# A nanobody against a HicB-like antitoxin

The surface covered by this nanobody combined a strand with a neighbouring helical stretch, offering exposed backbone, hydrophobic side chains and acidic groups. The target was a HicB-like antitoxin domain-containing protein. Every structure and binding verdict here came from computation, and none was measured.

Target sequence: MRFTAVITKEGKWYIAHCVELGVVSQGRTIEEAQANLKEAVELYIESFGREDLPESSCEVILYPFEVAI

Starting nanobody: QVQLVESGGGSVQAGGSLRLSCAASGQISSIKYLGWFRQAPGKEREGVAALDARNGATYYADSVKGRFTVSLDNAKNTVYLQMNSLKPEDTALYYCAARPSRSSGSSYSGKWEYWGQGTQVTVSA

Co-folded model of the target and the binder:
């Protein structure tokens, strides 16, 4: 099953969010954050039940926008 | 080898609180995740909460979100489960579990290898 990670850099940390499940992890590199997130998603599904999985694939859209400030 | 010893179980009325403790000892440096599971009579064991001991990330079953909090005291190597607003449905034998760190590229490190004996939590209506 496919999942989507959104990764942000916050200081020295890369924070990885699984959009579909709301699972979050982090690492010191993009590769570490992604690997940690993958492990956390596997653990979440295995340990907390598959009933929390999306019933259908959700579309993920990344939409940048600007605000006057 | 990792040893896990739970404590803090007991009986409480609905709406009450309990705090479970799990003392970890042995070769704990290899442990990446610490977690809590529970099993009610006639049901399968289910995950309740987990904590990444290295980066502090926490994970909860939907049925306990907002009511239960997992935390770690690194100085005491003790993981806690604070259980608030308890319901009769929370009645179960609660287990502490530990999951090793070598998850990158290793399939055997992807499972909960160490388990405590369990502590009973009973919530009466």
């Amino acid at each position: 099953m496919r999942f989507t990670a959104v990764i942000t850099k916050e200081g020295k940390w890369y924070i990885a969010h699984c959009v579909e499940l709301g699972v979050v992890s982090q690492g010191r590199t993009i590769e570490e954050a992604q690997a940690n997130l993958k492990e956390a998603v596997e653990l979440y599904i295995e340990s907390f039940g598959r009933e929390d999985l999306p019933e259908s694939s959700c579309e993920v859209i990344l939409y940048p926008f600007e605000v006057a400030i | 080898q990792v040893q896990l010893v739970e404590s803090g179980g007991g009986s409480v009325q609905a709406g009450g609180s309990l705090r479970l403790s799990c003392a970890a000892s042995g070769q704990i440096s290899s442990i990446k995740y610490l977690g809590w599971f529970r099993q009610a009579p006639g049901k399968e064991r289910e995950g309740v909460a987990a904590l990444d001991a290295r980066n502090g990330a926490t994970y909860y079953a939907d049925s306990v979100k907002g009511r239960f909090t997992v935390s770690l005291d690194n100085a005491k190597n003790t993981v806690y489960l604070q259980m608030n607003s308890l319901k009769p449905e929370d009645t179960a034998l609660y287990y502490c579990a530990a999951r090793p760190s070598r998850s990158s590229g290793s399939s055997y490190s992807g499972k909960w290898e160490y388990w405590g004996q369990g502590t009973q939590v009973t919530v009466s209506a």

Residues are numbered sequentially along each chain, without an antibody numbering scheme. The target's strand supplied Val23 to Gln26, and its helical surface ran from Asn36 to Phe48. Each trial mutated the parent, meaning the best nanobody so far.

## 1. W112D

For W112D, in CDR3, the predicted binding outlook was negative. The parent's Trp112 packed against target Leu43 and hydrogen-bonded to Ser47, whereas the variant could not be docked reliably. Aspartate probably offered too little nonpolar surface to cover the leucine.

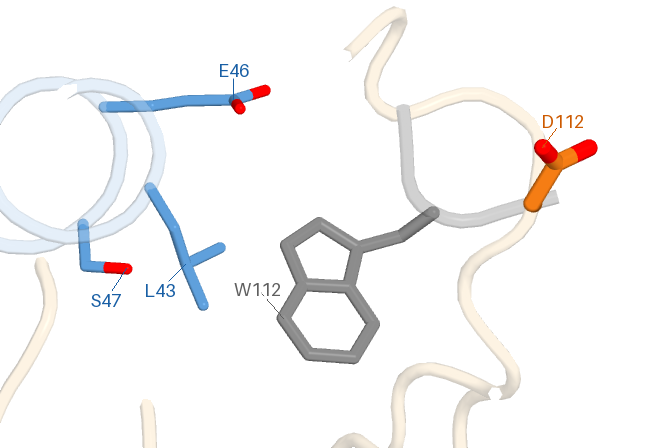
W112D near target Leu43, Glu46 and Ser47, with the old side chain in gray, the new in orange and target residues in blue. Here and below, any dashes link polar atoms that lie close in one sampled model; some don't hold up in repeat predictions, and the text doesn't count them.

## 2. R99F

According to the prediction, the CDR3 mutation R99F made binding far worse than the parent's. Arg99 had lain against target Leu43 and formed a salt bridge with Glu46. No dependable complex emerged with phenylalanine, suggesting that this parent relied on the charge pair.

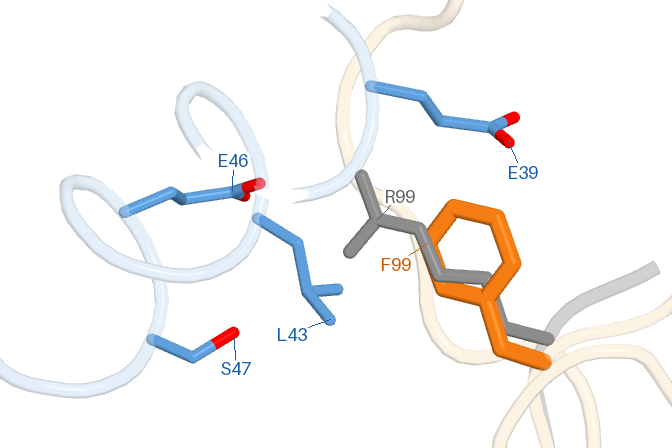
R99F beside target Glu39, Leu43, Glu46 and Ser47.

## 3. K32N

The K32N variant, altered in CDR1, brought no predicted gain or loss. Lys32 had hydrogen-bonded to target Asn36 and paired with Glu39, which Asn32 only grazed. Binder Asn55 also lost its hydrogen bond to Ser25. However, binder Arg54 formed a salt bridge with Glu39, possibly compensating.

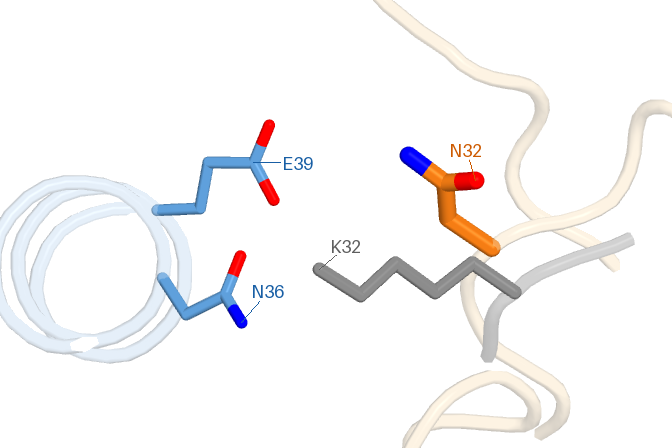
K32N near target Asn36 and Glu39.

## 4. Y33R, Y59F and W112Y

With Y33R, Y59F and W112Y, one in each CDR, the computed outlook was strongly negative. Tyr33 had hydrogen-bonded to target Glu39 and packed against it and Leu43. Tyr59 had rested on Val23, Ala40 and Phe48 while hydrogen-bonding to the Val24 backbone. With these and Trp112 changed together, the model found no convincing arrangement, and no single mutation could be blamed.

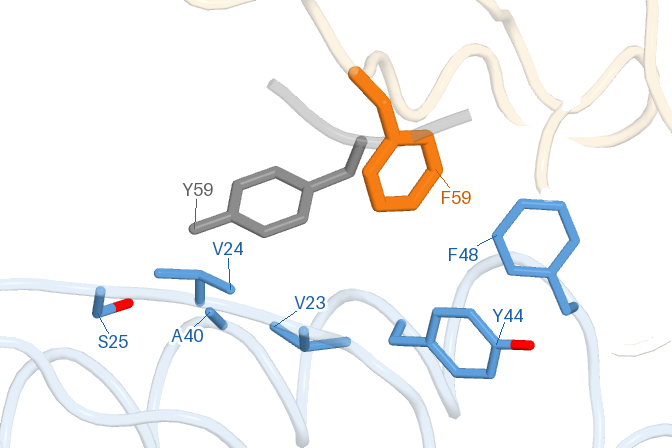
Y59F among target Val23, Val24, Ser25, Ala40, Tyr44 and Phe48.

## 5. R99L

The prediction had R99L binding worse than the parent. Leu99 lacked arginine's salt bridge to target Glu46 and only brushed Leu43. Elsewhere, binder Lys32 exchanged its Asn36 hydrogen bond for packing on Glu39, Ala50 settled against Phe48, and Arg54 paired with Glu39. These adjustments apparently did not replace the arginine.

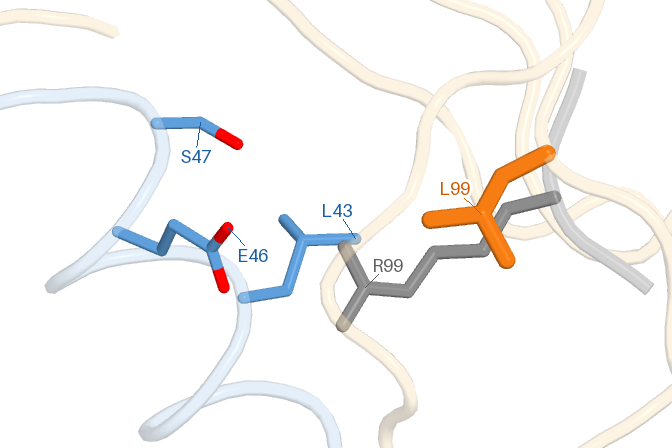
R99L near target Leu43, Glu46 and Ser47.

## 6. S103G

S103G, in CDR3, left predicted binding about level. Neither serine nor glycine made lasting contact with the target, so removing the side chain probably cost the interface little.

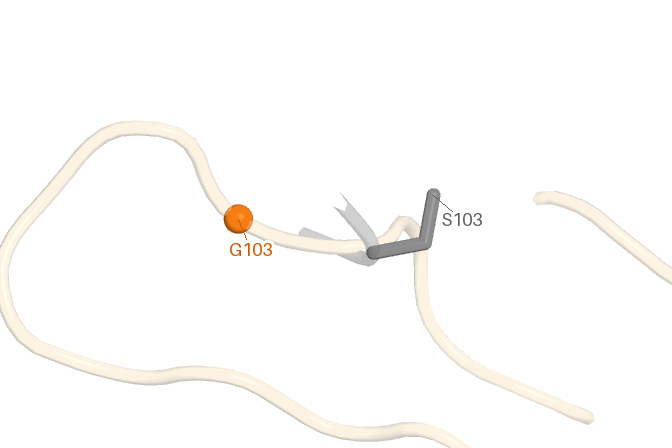
S103G, with the old binder laid onto the new pose and no target residue close enough to draw.

## 7. Y33L, A57S and R99V

The modelled outlook for Y33L, A57S and R99V was sharply negative. The variant had no trustworthy placement. Ala57, in CDR2, had only skimmed target Val24, but Tyr33 and Arg99 had each covered Leu43 and engaged a glutamate. Shorter nonpolar replacements could have weakened both roles, although the effects were not separated.

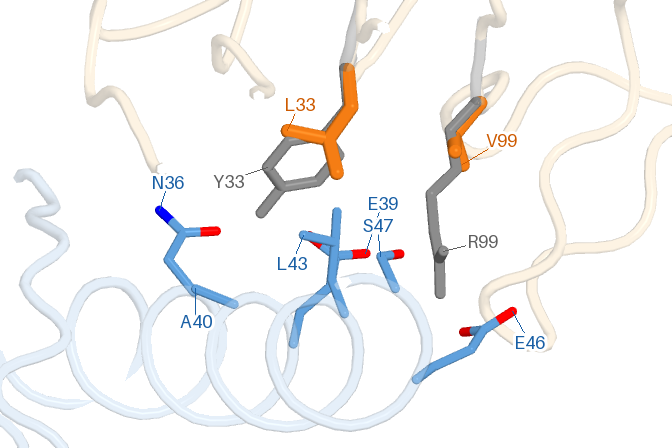
Y33L and R99V laid onto the parent's pose, near target Asn36, Glu39, Ala40, Leu43, Glu46 and Ser47.

## 8. S103R

According to the prediction, S103R bound much as the parent did. Like serine, arginine formed no persistent target contact here. A positive charge apparently added nothing without an acidic partner engaged.

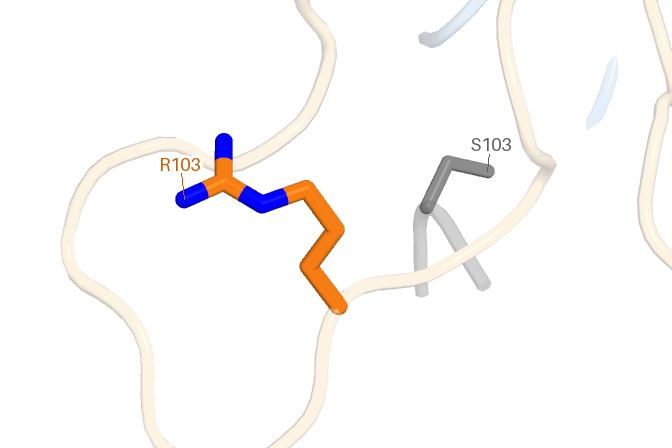
S103R, with the old binder laid onto the new pose and no target residue near enough to show.

## 9. Y33L

Y33L alone was discarded, with far worse predicted binding. Leucine removed both the ring that packed against target Glu39 and Leu43 and the hydroxyl that bonded to Glu39. No reliable complex remained. Hydrophobicity alone was apparently insufficient, but this trial could not distinguish the ring's contribution from the hydroxyl's.

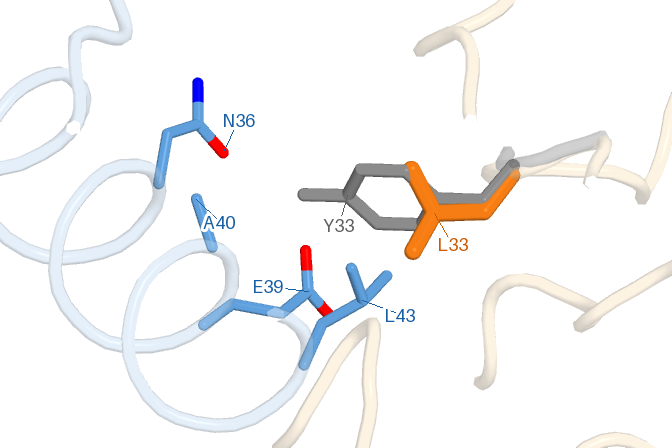
Y33L laid onto the parent's pose, beside target Asn36, Glu39, Ala40 and Leu43.

## 10. R99Q

For R99Q, the computed outlook was negative. Neutral Gln99 lost the salt bridge to target Glu46 and scarcely reached Leu43. Binder Ala50, Arg54 and Asp62 gained contacts with Phe48, Glu39 and Tyr44, respectively, while Lys32 lost its Asn36 hydrogen bond and Tyr33 its Glu39 packing. In this parent, polarity seemed no substitute for arginine's charge and reach.

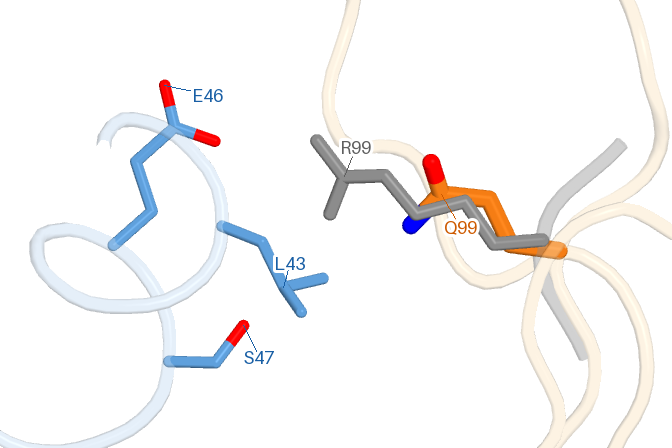
R99Q near target Leu43, Glu46 and Ser47.

## 11. K32Y, R54K and S103R

Together, K32Y, R54K and S103R were predicted to bind worse than the parent. Tyr32 gave up lysine's links to target Asn36 and Glu39, while positions 54 and 103 had no stable contacts before or after. Unlike Arg54 in trial 3, Lys54 did not take over the salt bridge, which may explain the loss.

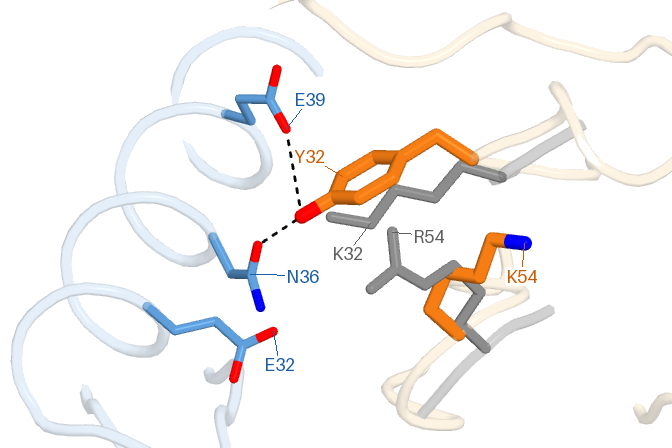
K32Y and R54K near the target's Glu32, Asn36 and Glu39.

## 12. A57K

The A57K variant was dropped, its predicted binding far worse. Alanine had lightly touched target Val24, and with lysine the binder's position became uncertain. A long, charged side chain may have fitted poorly beside the strand, but the contacts did not establish a cause.

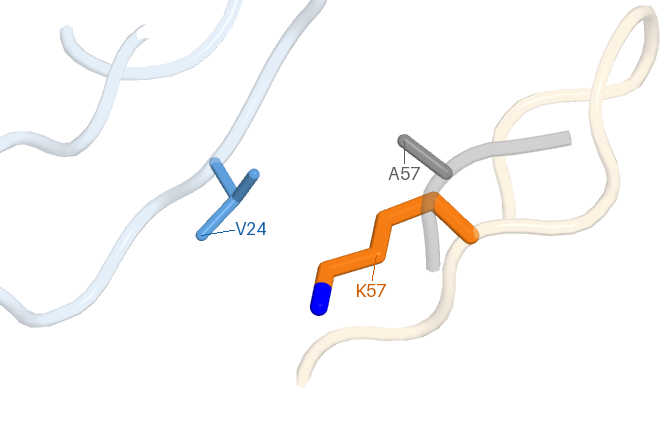
A57K beside target Val24.

## 13. Y33A, A50Y and Y59W

The predicted outlook for Y33A, A50Y and Y59W was strongly negative. The Tyr33 ring was removed, while bulk was added at Tyr59 and at Ala50, a CDR2 residue that had just reached target Leu43 and Phe48. No credible complex resulted. Lost packing, crowding or both could have been responsible.

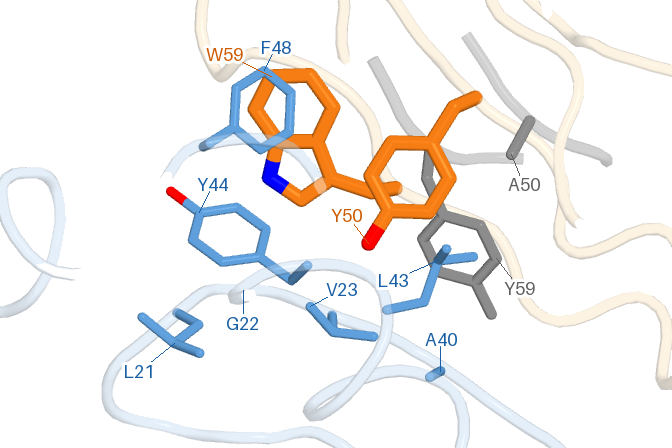
Y59W and A50Y near target Leu21, Gly22, Val23, Ala40, Leu43, Tyr44 and Phe48.

## 14. K32R, A50I and G110V

According to the prediction, K32R, A50I and G110V together bound better, and this variant became the parent. Ile50 packed against target Ser47 and Phe48. In CDR3, Val110 packed against Glu42 and Glu46, where glycine had only grazed Glu46. Arg32 lost lysine's polar links and merely brushed Ser25 and Asn36.

Binder Arg99 switched its salt bridge from Glu46 to Glu39, Tyr59 shifted from Ala40 to Tyr44, and Asn55 lost its Ser25 hydrogen bond and Gln26 packing. Fuller packing plausibly explained the gain, but no mutation was isolated.

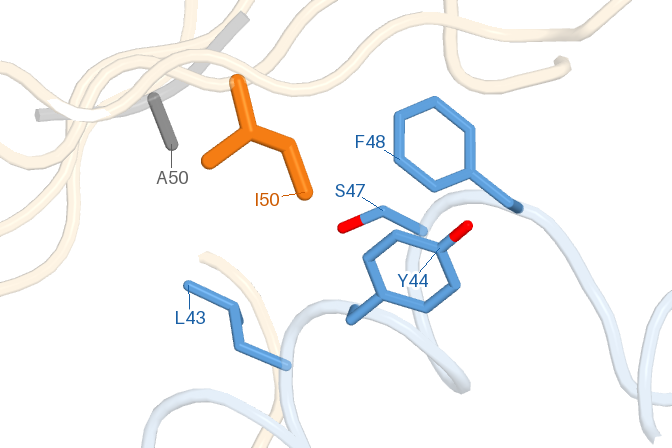
A50I near target Leu43, Tyr44, Ser47 and Phe48.

## 15. R99F

R99F, made on the new parent, was kept for its better predicted binding. Phe99 packed against target Glu39 and Leu43, and binder Arg32 took over the Glu39 salt bridge. Asn55 gained a hydrogen bond to Gln26, Val110 moved from Glu46 to Leu43, and Tyr33 stopped packing on Glu39.

This same mutation had fared very badly in trial 2. The added packing and the availability of Arg32 probably made the charge at position 99 dispensable. A mutation's value depended on its surroundings.

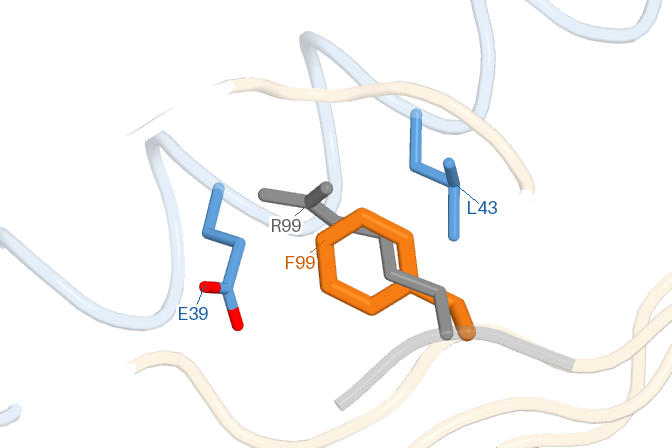
R99F beside target Glu39 and Leu43.

## 16. Y59T, F99L and V110T

For Y59T, F99L and V110T, the modelled outlook was sharply negative, with no reliable complex. Tyr59 had covered target Val23, Tyr44 and Phe48 and bonded to the Val24 backbone, while Phe99 and Val110 both met Leu43. Removing the rings and making position 110 polar probably eroded this packing, though the individual costs were unknown.

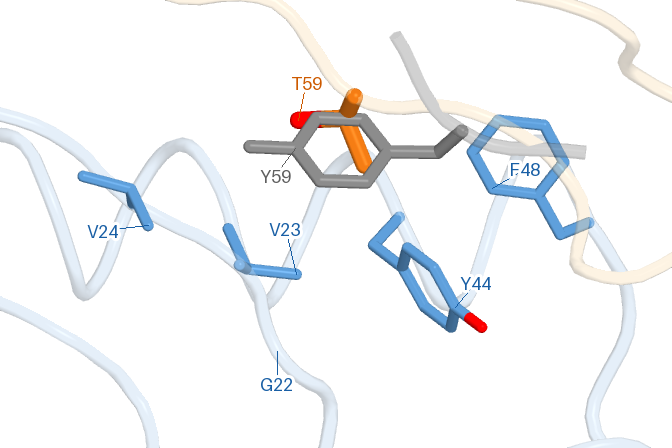
Y59T near target Gly22, Val23, Val24, Tyr44 and Phe48.

## 17. Y33F

The prediction had Y33F binding better than the parent, and it was carried forward. Tyr33 no longer hydrogen-bonded to target Glu39 in this parent, and phenylalanine preserved its packing on Ala40 and Leu43. Binder Arg32 gained hydrogen bonds to Ser25 and the Asn36 backbone, and packed against Asn36. Unlike the earlier leucine, phenylalanine kept the ring, and shedding an unused hydroxyl may have let Arg32 settle.

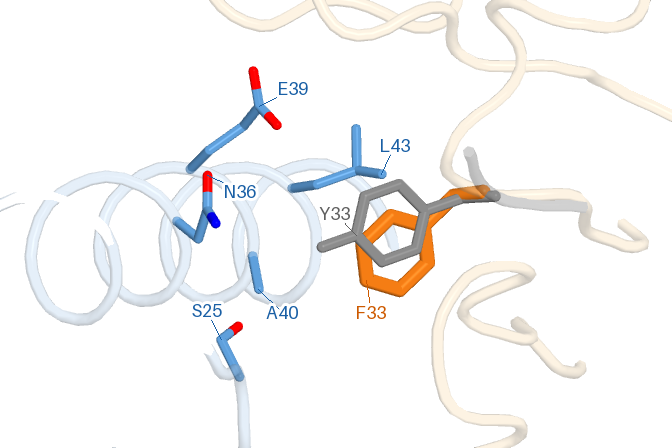
Y33F among target Ser25, Asn36, Glu39, Ala40 and Leu43.

## 18. I50L, F99Y and S103N

The variant with I50L, F99Y and S103N showed no clear predicted gain or loss, so the parent stayed. Leu50 retained the packing on target Ser47 and Phe48. Tyr99 kept the ring's contacts and added a hydrogen bond to Glu39, and Asn103 bonded to Asn36. The new bonds may only have repaid the cost of displacing water.

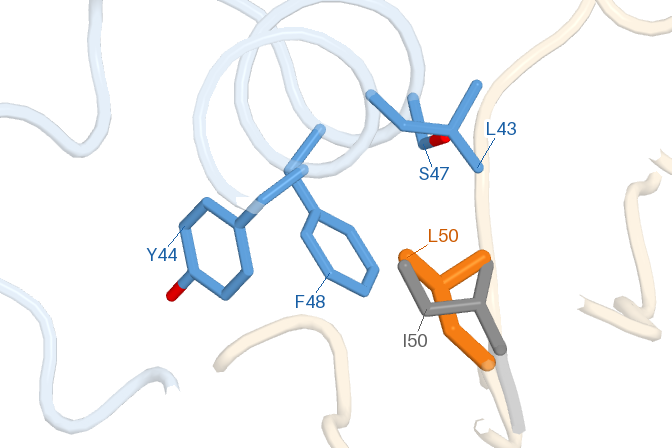
I50L near target Leu43, Tyr44, Ser47 and Phe48.

## What the target asked of a binder

The best design came from trial 17 and carried K32R, Y33F, A50I, R99F and G110V. It had a confidently modelled interface and was predicted to bind far better than the start.

Final nanobody: QVQLVESGGGSVQAGGSLRLSCAASGQISSIRFLGWFRQAPGKEREGVAILDARNGATYYADSVKGRFTVSLDNAKNTVYLQMNSLKPEDTALYYCAAFPSRSSGSSYSVKWEYWGQGTQVTVSA

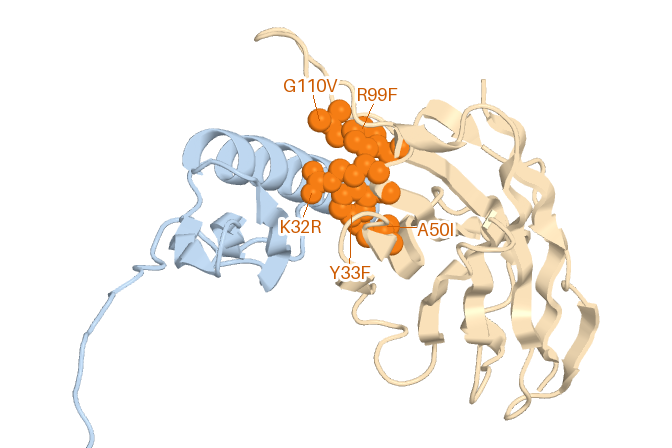
The final complex, with the target in pale blue, the binder in pale orange and side chains changed from the start as orange spheres.

The predictions favored surrounding target Leu43 with nonpolar surface, supplied by binder Phe33, Phe99, Trp112 and the smaller Val110. Nearby, Ile50 covered target Ser47 and Phe48, and leucine appeared a tolerable substitute. Binder Tyr59 linked Tyr44 and Phe48 to the strand at Val23 and Val24, although it was never mutated alone. The framework contributed too, with binder Phe37 and Gly47 meeting target Ser47, and Ala61 meeting Phe48.

The favored polar arrangement placed binder Arg32 against target Ser25, Asn36 and Glu39, with Tyr108 also bonding to Glu39 and Asn55 to Gln26. Position 99 preferred arginine at first and accepted a ring only after its surroundings had changed, while position 103 offered little benefit.

The predictions argued against leucine at 33, lysine at 57, aspartate at 112 and shrinking several packing residues at once. They favored aromatic and branched side chains over the hydrophobic patch, with a positive partner kept for Glu39.